# Designing a helical minibinder against an HMA domain

The target is a heavy-metal-associated (HMA) domain-containing protein from Alphaproteobacteria, and the sequence used may be a single domain of it. Its site combines a loop next to a pair of cysteines with an acidic helix and the loop that follows it.

Target sequence: MTTSARETIEFKIEGMDCAHCVSTIEKAVGALSGVEAVKVSLTDNSAIVRLDPSQISQDAVFEAVEDAGYDVPR

Starting binder, 78 residues: NLIKINKREYKILKKIMRKIIKKILKIIKPILYKILKYLGGGSPEEIQERANYMVNIMRRMMMRRMHMMLEEMMRKAN

In silico complex, binder last:
Amino acid sequence: MTTSARETIEFKIEGMDCAHCVSTIEKAVGALSGVEAVKVSLTDNSAIVRLDPSQISQDAVFEAVEDAGYDVPR
Amino acid sequence: NLIKINKREYKILKKIMRKIIKKILKIIKPILYKILKYLGGGSPEEIQERANYMVNIMRRMMMRRMHMMLEEMMRKAN
């Protein structure tokens, strides 16, 4: 099969206390190779990320969020 | 003069320091709760929210400082 299915993941993010937090996380995750789309919701304390699993794992996305200074509960 | 590190060492140190920061903040949070309770009071839930908020700020500051230090150490090594 040559079709590369994109995956969409949704996860909670703790420590988002301001509107600037959303832009920081979206920039950090969006800069990752293999991430096609990212949307962070302050009201839901969560993010939705569409990625190419052949290029990047969900663990790498979680680590990028934590490197930005937020917590991804597991 | 900063210690120089390569890209592999940078990735390893970042993960280790991130875990250390998490552990430090787990220890600090209950101490901060007690201080906030003494200084102002309020419901246990309100005090915990304030402690959580302060820890969130501290986490972001510590992570930013860690990243700046490690990136500077790596910038001079290939």

At the start, K14, K15, R18 and K22 on binder helix 1 form salt bridges with the target's acidic patch of E63, E66, D67 and D71. Binder helix 2 lies across target G15, D17, D67, G69 and Y70. All structures and effects here come from computational prediction, not measurement. Each variant is built on and compared with the template, the best design up to that point.

## 1. N56->Y

With N56->Y installed, the design is predicted to be a far superior binder. The asparagine on helix 2 touches target G15 and hydrogen bonds to D17. The tyrosine instead rests against target C18, H20 and C21 and hydrogen bonds to T24, suggesting that its ring covers a surface too broad for asparagine. The whole binder shifts, gaining salt bridges from K14 and R18 to target E63 and from K29 to target D17, while K15 loses its bridge to E63. This variant becomes the template.

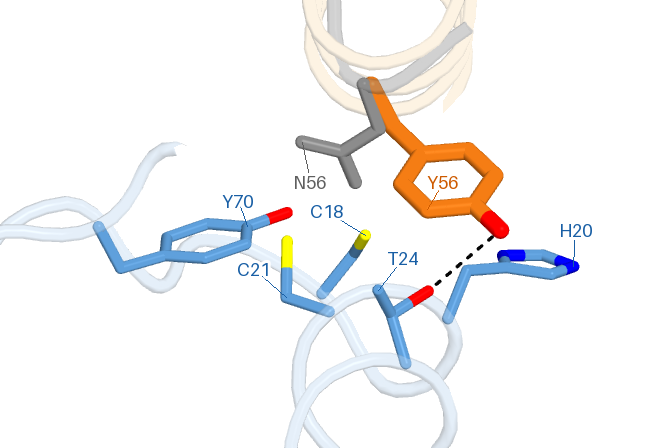
N56->Y beside target C18, H20, C21 and T24, with the old binder laid onto the new pose, the old side chain gray, the new one orange and target residues blue. These views use one predicted model apiece and draw its polar contacts as dashes; the text follows the consensus of the predictions, so the two can differ.

## 2. R59->G

If R59->G is made, the binder is expected to bind far worse. R59, on helix 2, lies against target G69 and Y70 and hydrogen bonds to Y70 and the backbone of G15 and G69. Glycine offers none of these side-chain contacts and may also weaken the helix. No reliable complex emerges, and the template keeps R59.

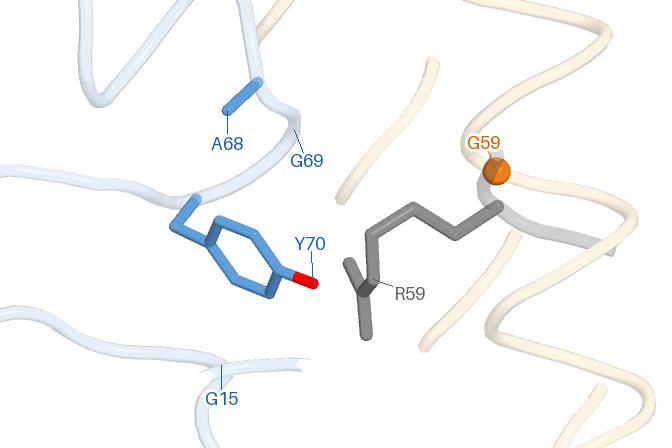
R59->G beside target G15, A68, G69 and Y70.

## 3. K22->F

Grafting K22->F onto the template improves its predicted grip on the target. The helix 1 lysine forms a salt bridge with target D71. Phenylalanine gives up that charge pair but spreads across target E14, G15, Y70 and D71, and covering this surface is probably worth more than one exposed salt bridge. Binder K14 and K29 also settle against target D67 and D17, respectively. The mutation is carried forward.

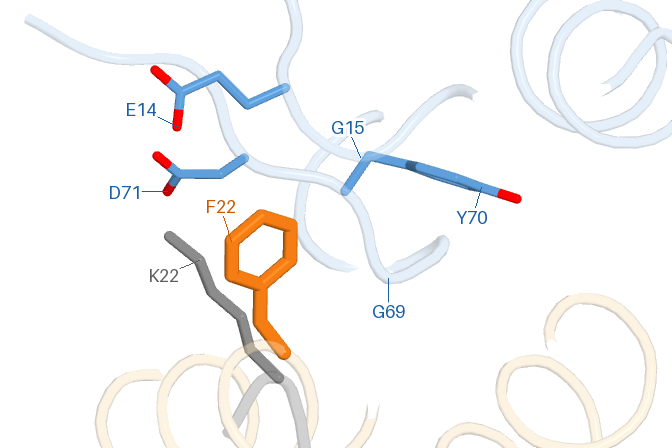
K22->F with target E14, G15, Y70 and D71.

## 4. K14->E/R18->E/F22->Y/N52->D

Relative to the template, K14->E/R18->E/F22->Y/N52->D sharply lowers predicted affinity. Binder K14 and R18 pair with the acidic helix at target E63, E66 and D67, where glutamates would likely be repelled. N52->D also puts a negative charge next to target D17, and F22->Y adds a hydroxyl to a packed ring. The binder cannot be placed with confidence, and no single mutation can be blamed. None is kept.

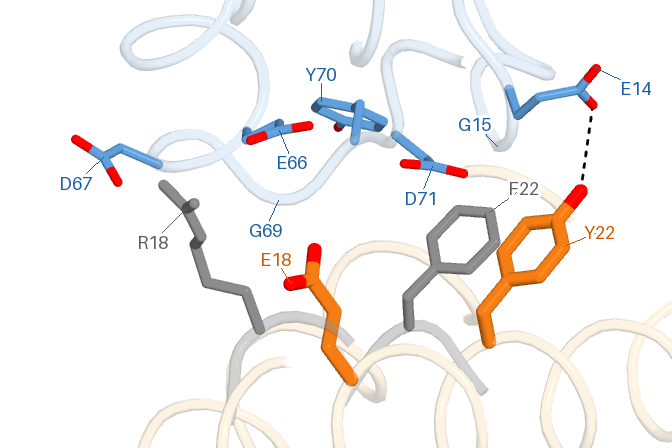
F22->Y and R18->E near target E14, E66, D67, Y70 and D71.

## 5. F22->L/R59->Y

For F22->L/R59->Y, the modelled consequence is a large loss in complex formation. Leucine has less flat surface than phenylalanine to offer target G15 and Y70, and tyrosine is unlikely to reproduce arginine's hydrogen bonds to the target backbone. Either could matter, but there is no dependable structure to inspect. The template stands.

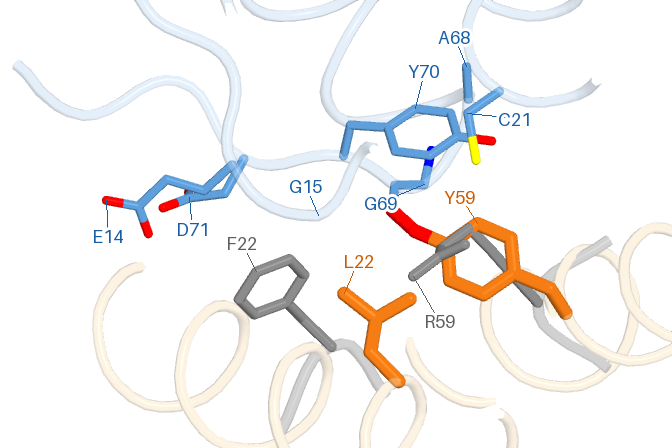
R59->Y and F22->L near target E14, G15, G69, Y70 and D71.

## 6. R60->Q/M63->Y

R60->Q/M63->Y comes out ahead of the template in predicted binding. On helix 2, R60 has no steady partner in the template, and glutamine only grazes target T24, A68 and Y70. M63 touches target D67, A68 and G69, whereas tyrosine keeps just G69. Binder K14 also loses its salt bridge to target E63. These contacts do not explain the gain, and both mutations go forward together.

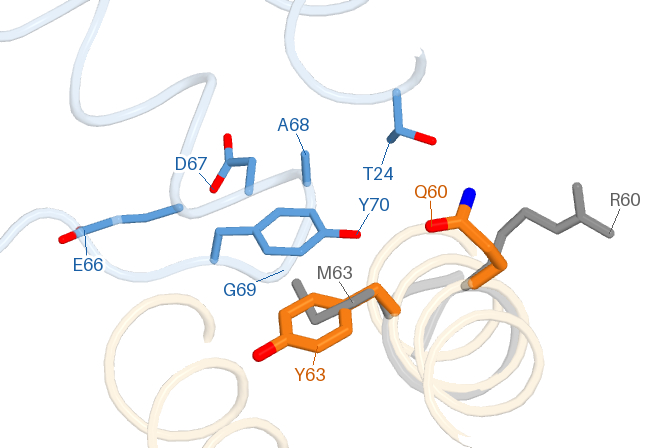
M63->Y and R60->Q with target T24, D67, A68, G69 and Y70.

## 7. Y53->W

With Y53->W in place, the design is predicted to be a roughly equivalent binder. Either ring on helix 2 leans on target H20, and the larger one finds no further partner. Binder R59 gains a hydrogen bond to target Y70 without evident benefit. The template keeps Y53.

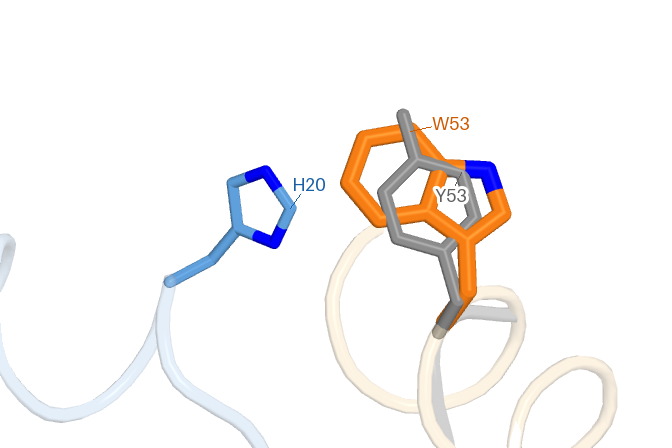
Y53->W beside target H20.

## 8. R59->Y

If R59->Y is made alone, the binder is expected to bind far worse. No credible bound arrangement is found, even with F22 intact. Since neither glycine nor a bulky ring can replace R59, the likely requirement is arginine's long reach and its ability to donate hydrogen bonds to the backbone of both target G15 and G69. R59 stays.

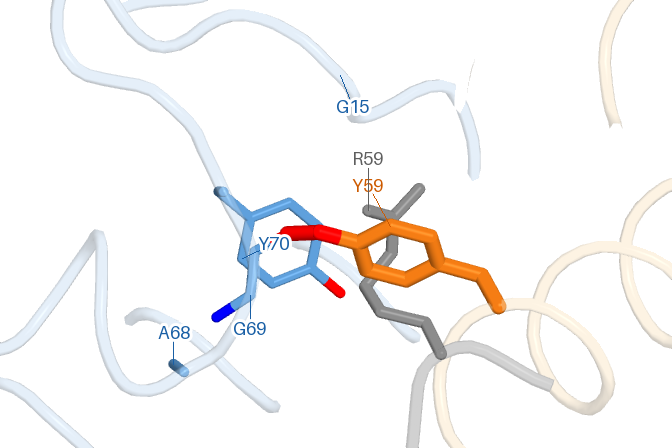
R59->Y beside target G15, A68, G69 and Y70.

## 9. R18->H/P30->K/L36->F/A51->V

Adding R18->H/P30->K/L36->F/A51->V to the template tightens its modelled grip. On helix 1, R18 forms salt bridges with target E63, E66 and D67. Histidine instead sits against target E66 and D71 and hydrogen bonds to D71, while binder K14 regains its bridge to target E63.

The other three positions make no lasting target contact before or after. They could act through the fold, for example by removing a proline from helix 1, so the credit cannot go to H18 alone. All four enter the template.

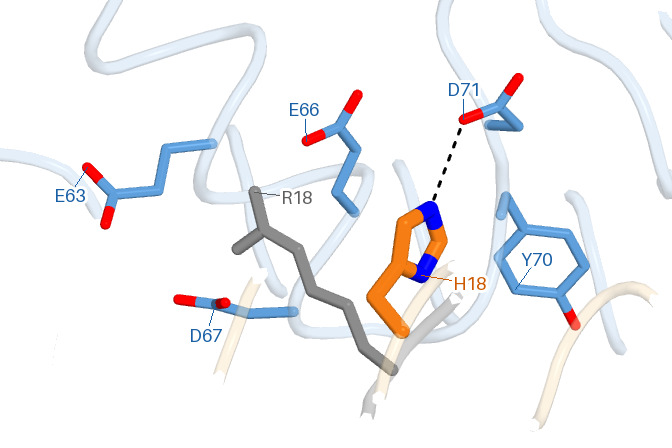
R18->H with target E63, E66, D67 and D71.

## 10. N52->K

With the template as the baseline, N52->K leaves predicted affinity about where it is. The helix 2 asparagine touches target D17 and hydrogen bonds to its backbone, while lysine keeps only the packing. The bond may be dispensable, or a positive charge near the aspartate may offset its loss. N52 is retained.

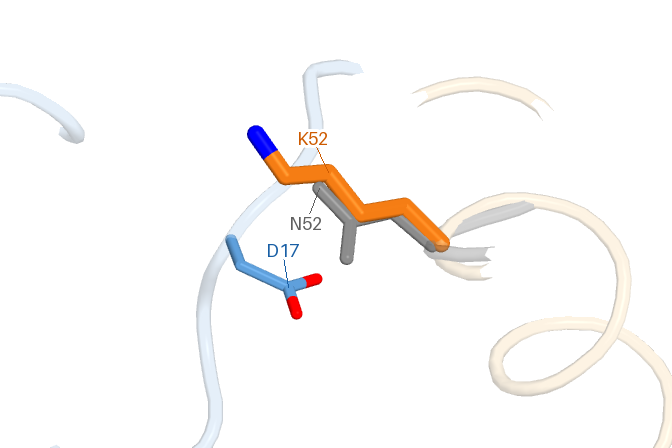
N52->K beside target D17.

## 11. N52->Q/Y56->Q

The computed effect of N52->Q/Y56->Q on complex formation is a loss. Q52 preserves both the packing and the backbone hydrogen bond with target D17. Q56 touches only target H20, giving up C18, C21 and T24, and binder Y53 comes away from H20. The contacts point to position 56, although this variant does not isolate it. Neither mutation is adopted.

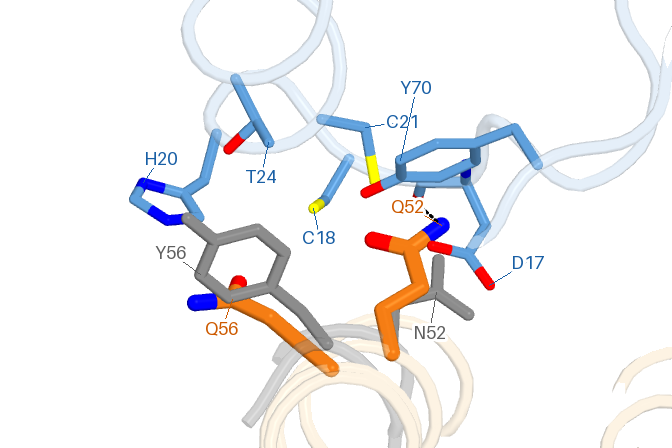
Y56->Q and N52->Q with target D17, C18, H20, C21 and T24.

## 12. K15->E/H18->K/F22->K/N52->S

K15->E/H18->K/F22->K/N52->S is predicted to fall far behind the template. Binder K18 and K22 form salt bridges with target D67 and D71, respectively, but histidine's hydrogen bond and phenylalanine's cover of target E14, G15 and Y70 are gone. Position 15 trades one like-charged neighbor, target R74, for another, E66, while S52 keeps the contacts with target D17. Charge pairing appears to be a poor substitute for ring packing here. The template is unchanged.

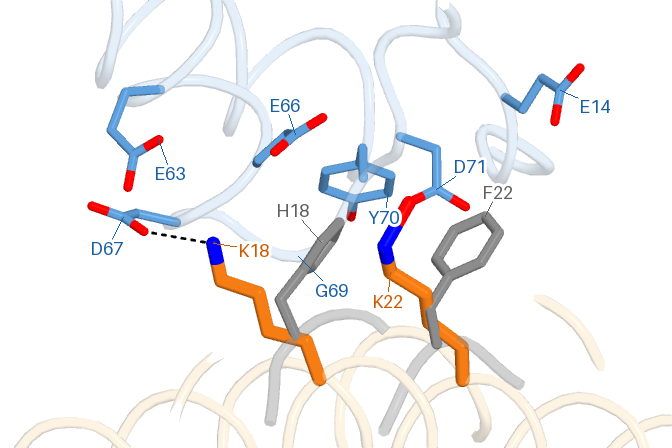
F22->K and H18->K near target E14, E66, D67, Y70 and D71.

## 13. F22->H/Y56->Q

With F22->H/Y56->Q installed, the design is predicted to be a far inferior binder. H22 retains target E14 and D71 but loses G15 and Y70. Q56 touches target C18 and H20 and hydrogen bonds to Y70, but loses C21 and T24. New salt bridges, from binder K19 to target D71 and binder K26 to target E14, apparently cannot make up for replacing two large rings with smaller polar groups. The variant is set aside.

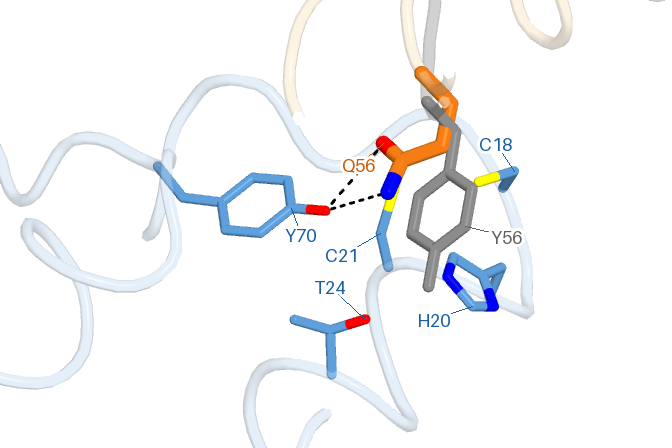
Y56->Q with target C18, H20, C21, T24 and Y70.

## 14. H18->R/Y56->H

If H18->R/Y56->H is made, the binder is expected to bind worse. Arginine recovers its salt bridges to target E63, E66 and D67 but lets go of D71, and binder K14 loses its bridge to E63. H56 reaches target C18 and H20 but not C21 or T24, suggesting that its ring is too small for the patch. Either mutation may contribute, and neither is kept.

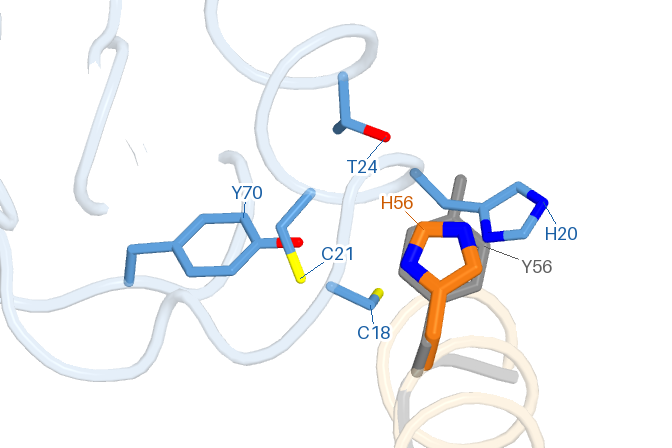
Y56->H with target C18, H20, C21 and T24.

## 15. K15->Y/Y56->F

Grafting K15->Y/Y56->F onto the template leaves its predicted grip essentially unchanged. F56 still covers target C18, H20 and C21, without the hydrogen bond to T24. Y15 removes a positive charge near target R74 and only brushes it and E66, while binder K19 gains a salt bridge to target D71. The ring at 56 seems to matter more than its hydroxyl, though the helix 1 changes could mask a cost. The template stays as it is.

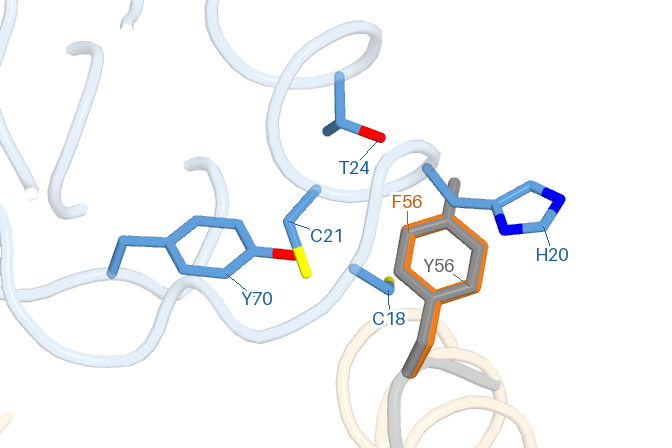
Y56->F with target C18, H20, C21 and T24.

## 16. H18->W

Against the template, H18->W greatly lowers computed affinity. Histidine fits against target E66 and D71 and hydrogen bonds to the latter. Tryptophan may be too bulky there, or hold its hydrogen bond donor at an unsuitable angle, but the modelled complex is too uncertain to tell. H18 is retained.

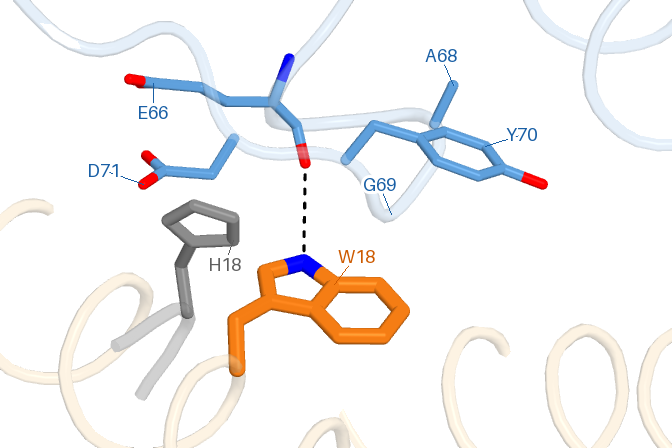
H18->W near target E66, G69, Y70 and D71.

## 17. Y63->M/R75->E

For Y63->M/R75->E, the predicted consequence is a large loss of binding. Methionine keeps target G69 and adds D67, but helix 1 contacts rearrange. Binder K14 no longer packs against target D67, F22 loses target Y70, and H18 loses its hydrogen bond to target D71 while touching G69. Y63 may therefore help seat the binder. Position 75 has no stable contact either way, though a more negative binder could suit this acidic site less well. Neither mutation is carried forward.

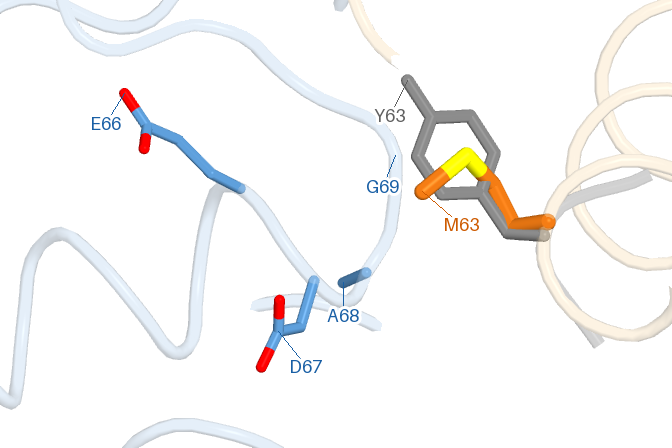
Y63->M with target E66, D67, A68 and G69.

## 18. H18->T/N52->S

H18->T/N52->S comes out far behind the template in predicted binding, with no trustworthy placement on the target. Threonine is probably too short to span target E66 and D71, and its branched side chain is less favorable in a helix. Serine at 52 keeps its contacts with target D17 in variant 12, which makes position 18 the likelier cause without proving it. The template is retained.

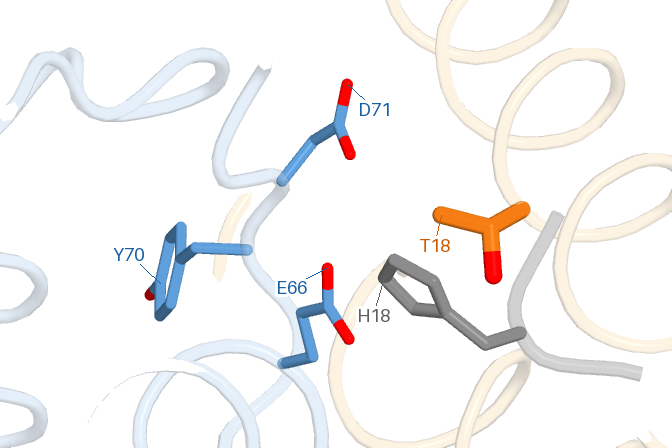
H18->T near target E66, Y70 and D71.

## The final design

The best design is variant 9, which carries R18->H/K22->F/P30->K/L36->F/A51->V/N56->Y/R60->Q/M63->Y. It is predicted to bind far better than the starting design, and its interface is modelled with confidence.

Final sequence: NLIKINKREYKILKKIMHKIIFKILKIIKKILYKIFKYLGGGSPEEIQERVNYMVYIMRQMMYRRMHMMLEEMMRKAN

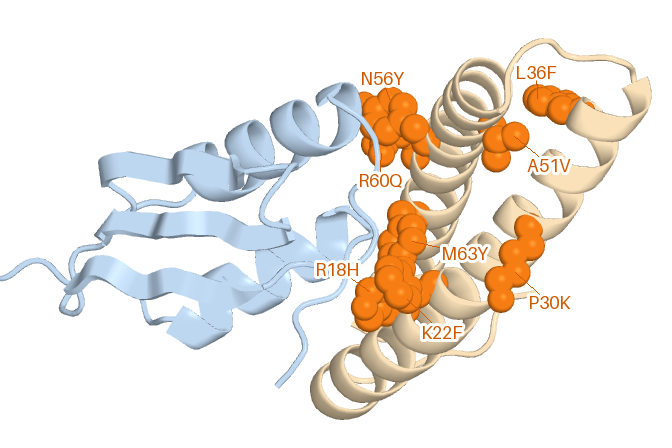
The whole final complex, with the target pale blue, the binder pale orange and side chains that differ from the start as orange spheres.

## What this target wants from a binder

The predictions favor aromatic packing and specific hydrogen bonds, supported by positive charge facing the acidic helix. Three binder positions have the clearest evidence. Position 56 favors tyrosine, or probably phenylalanine, over target C18, H20 and C21. Position 22 favors phenylalanine across target E14, G15, Y70 and D71. Position 59 favors arginine, bonded to the backbone of target G15 and G69.

Around these, the favored design has H18 against target E66 and D71, Y63 against target G69, K14 paired with target E63 and D67, and K29 paired with target D17. The gains with H18 and Y63 are seen only alongside other mutations. Binder positions 52 and 53 look more tolerant, accepting lysine and tryptophan, respectively.

The predictions argue against replacing R59 or putting tryptophan at 18. On the weaker evidence of combined mutations, they also disfavor smaller polar residues at 22 and 56, threonine at 18, and acidic residues facing target E63, E66 and D67. Extra salt bridges are not expected to repay the loss of a well-packed ring.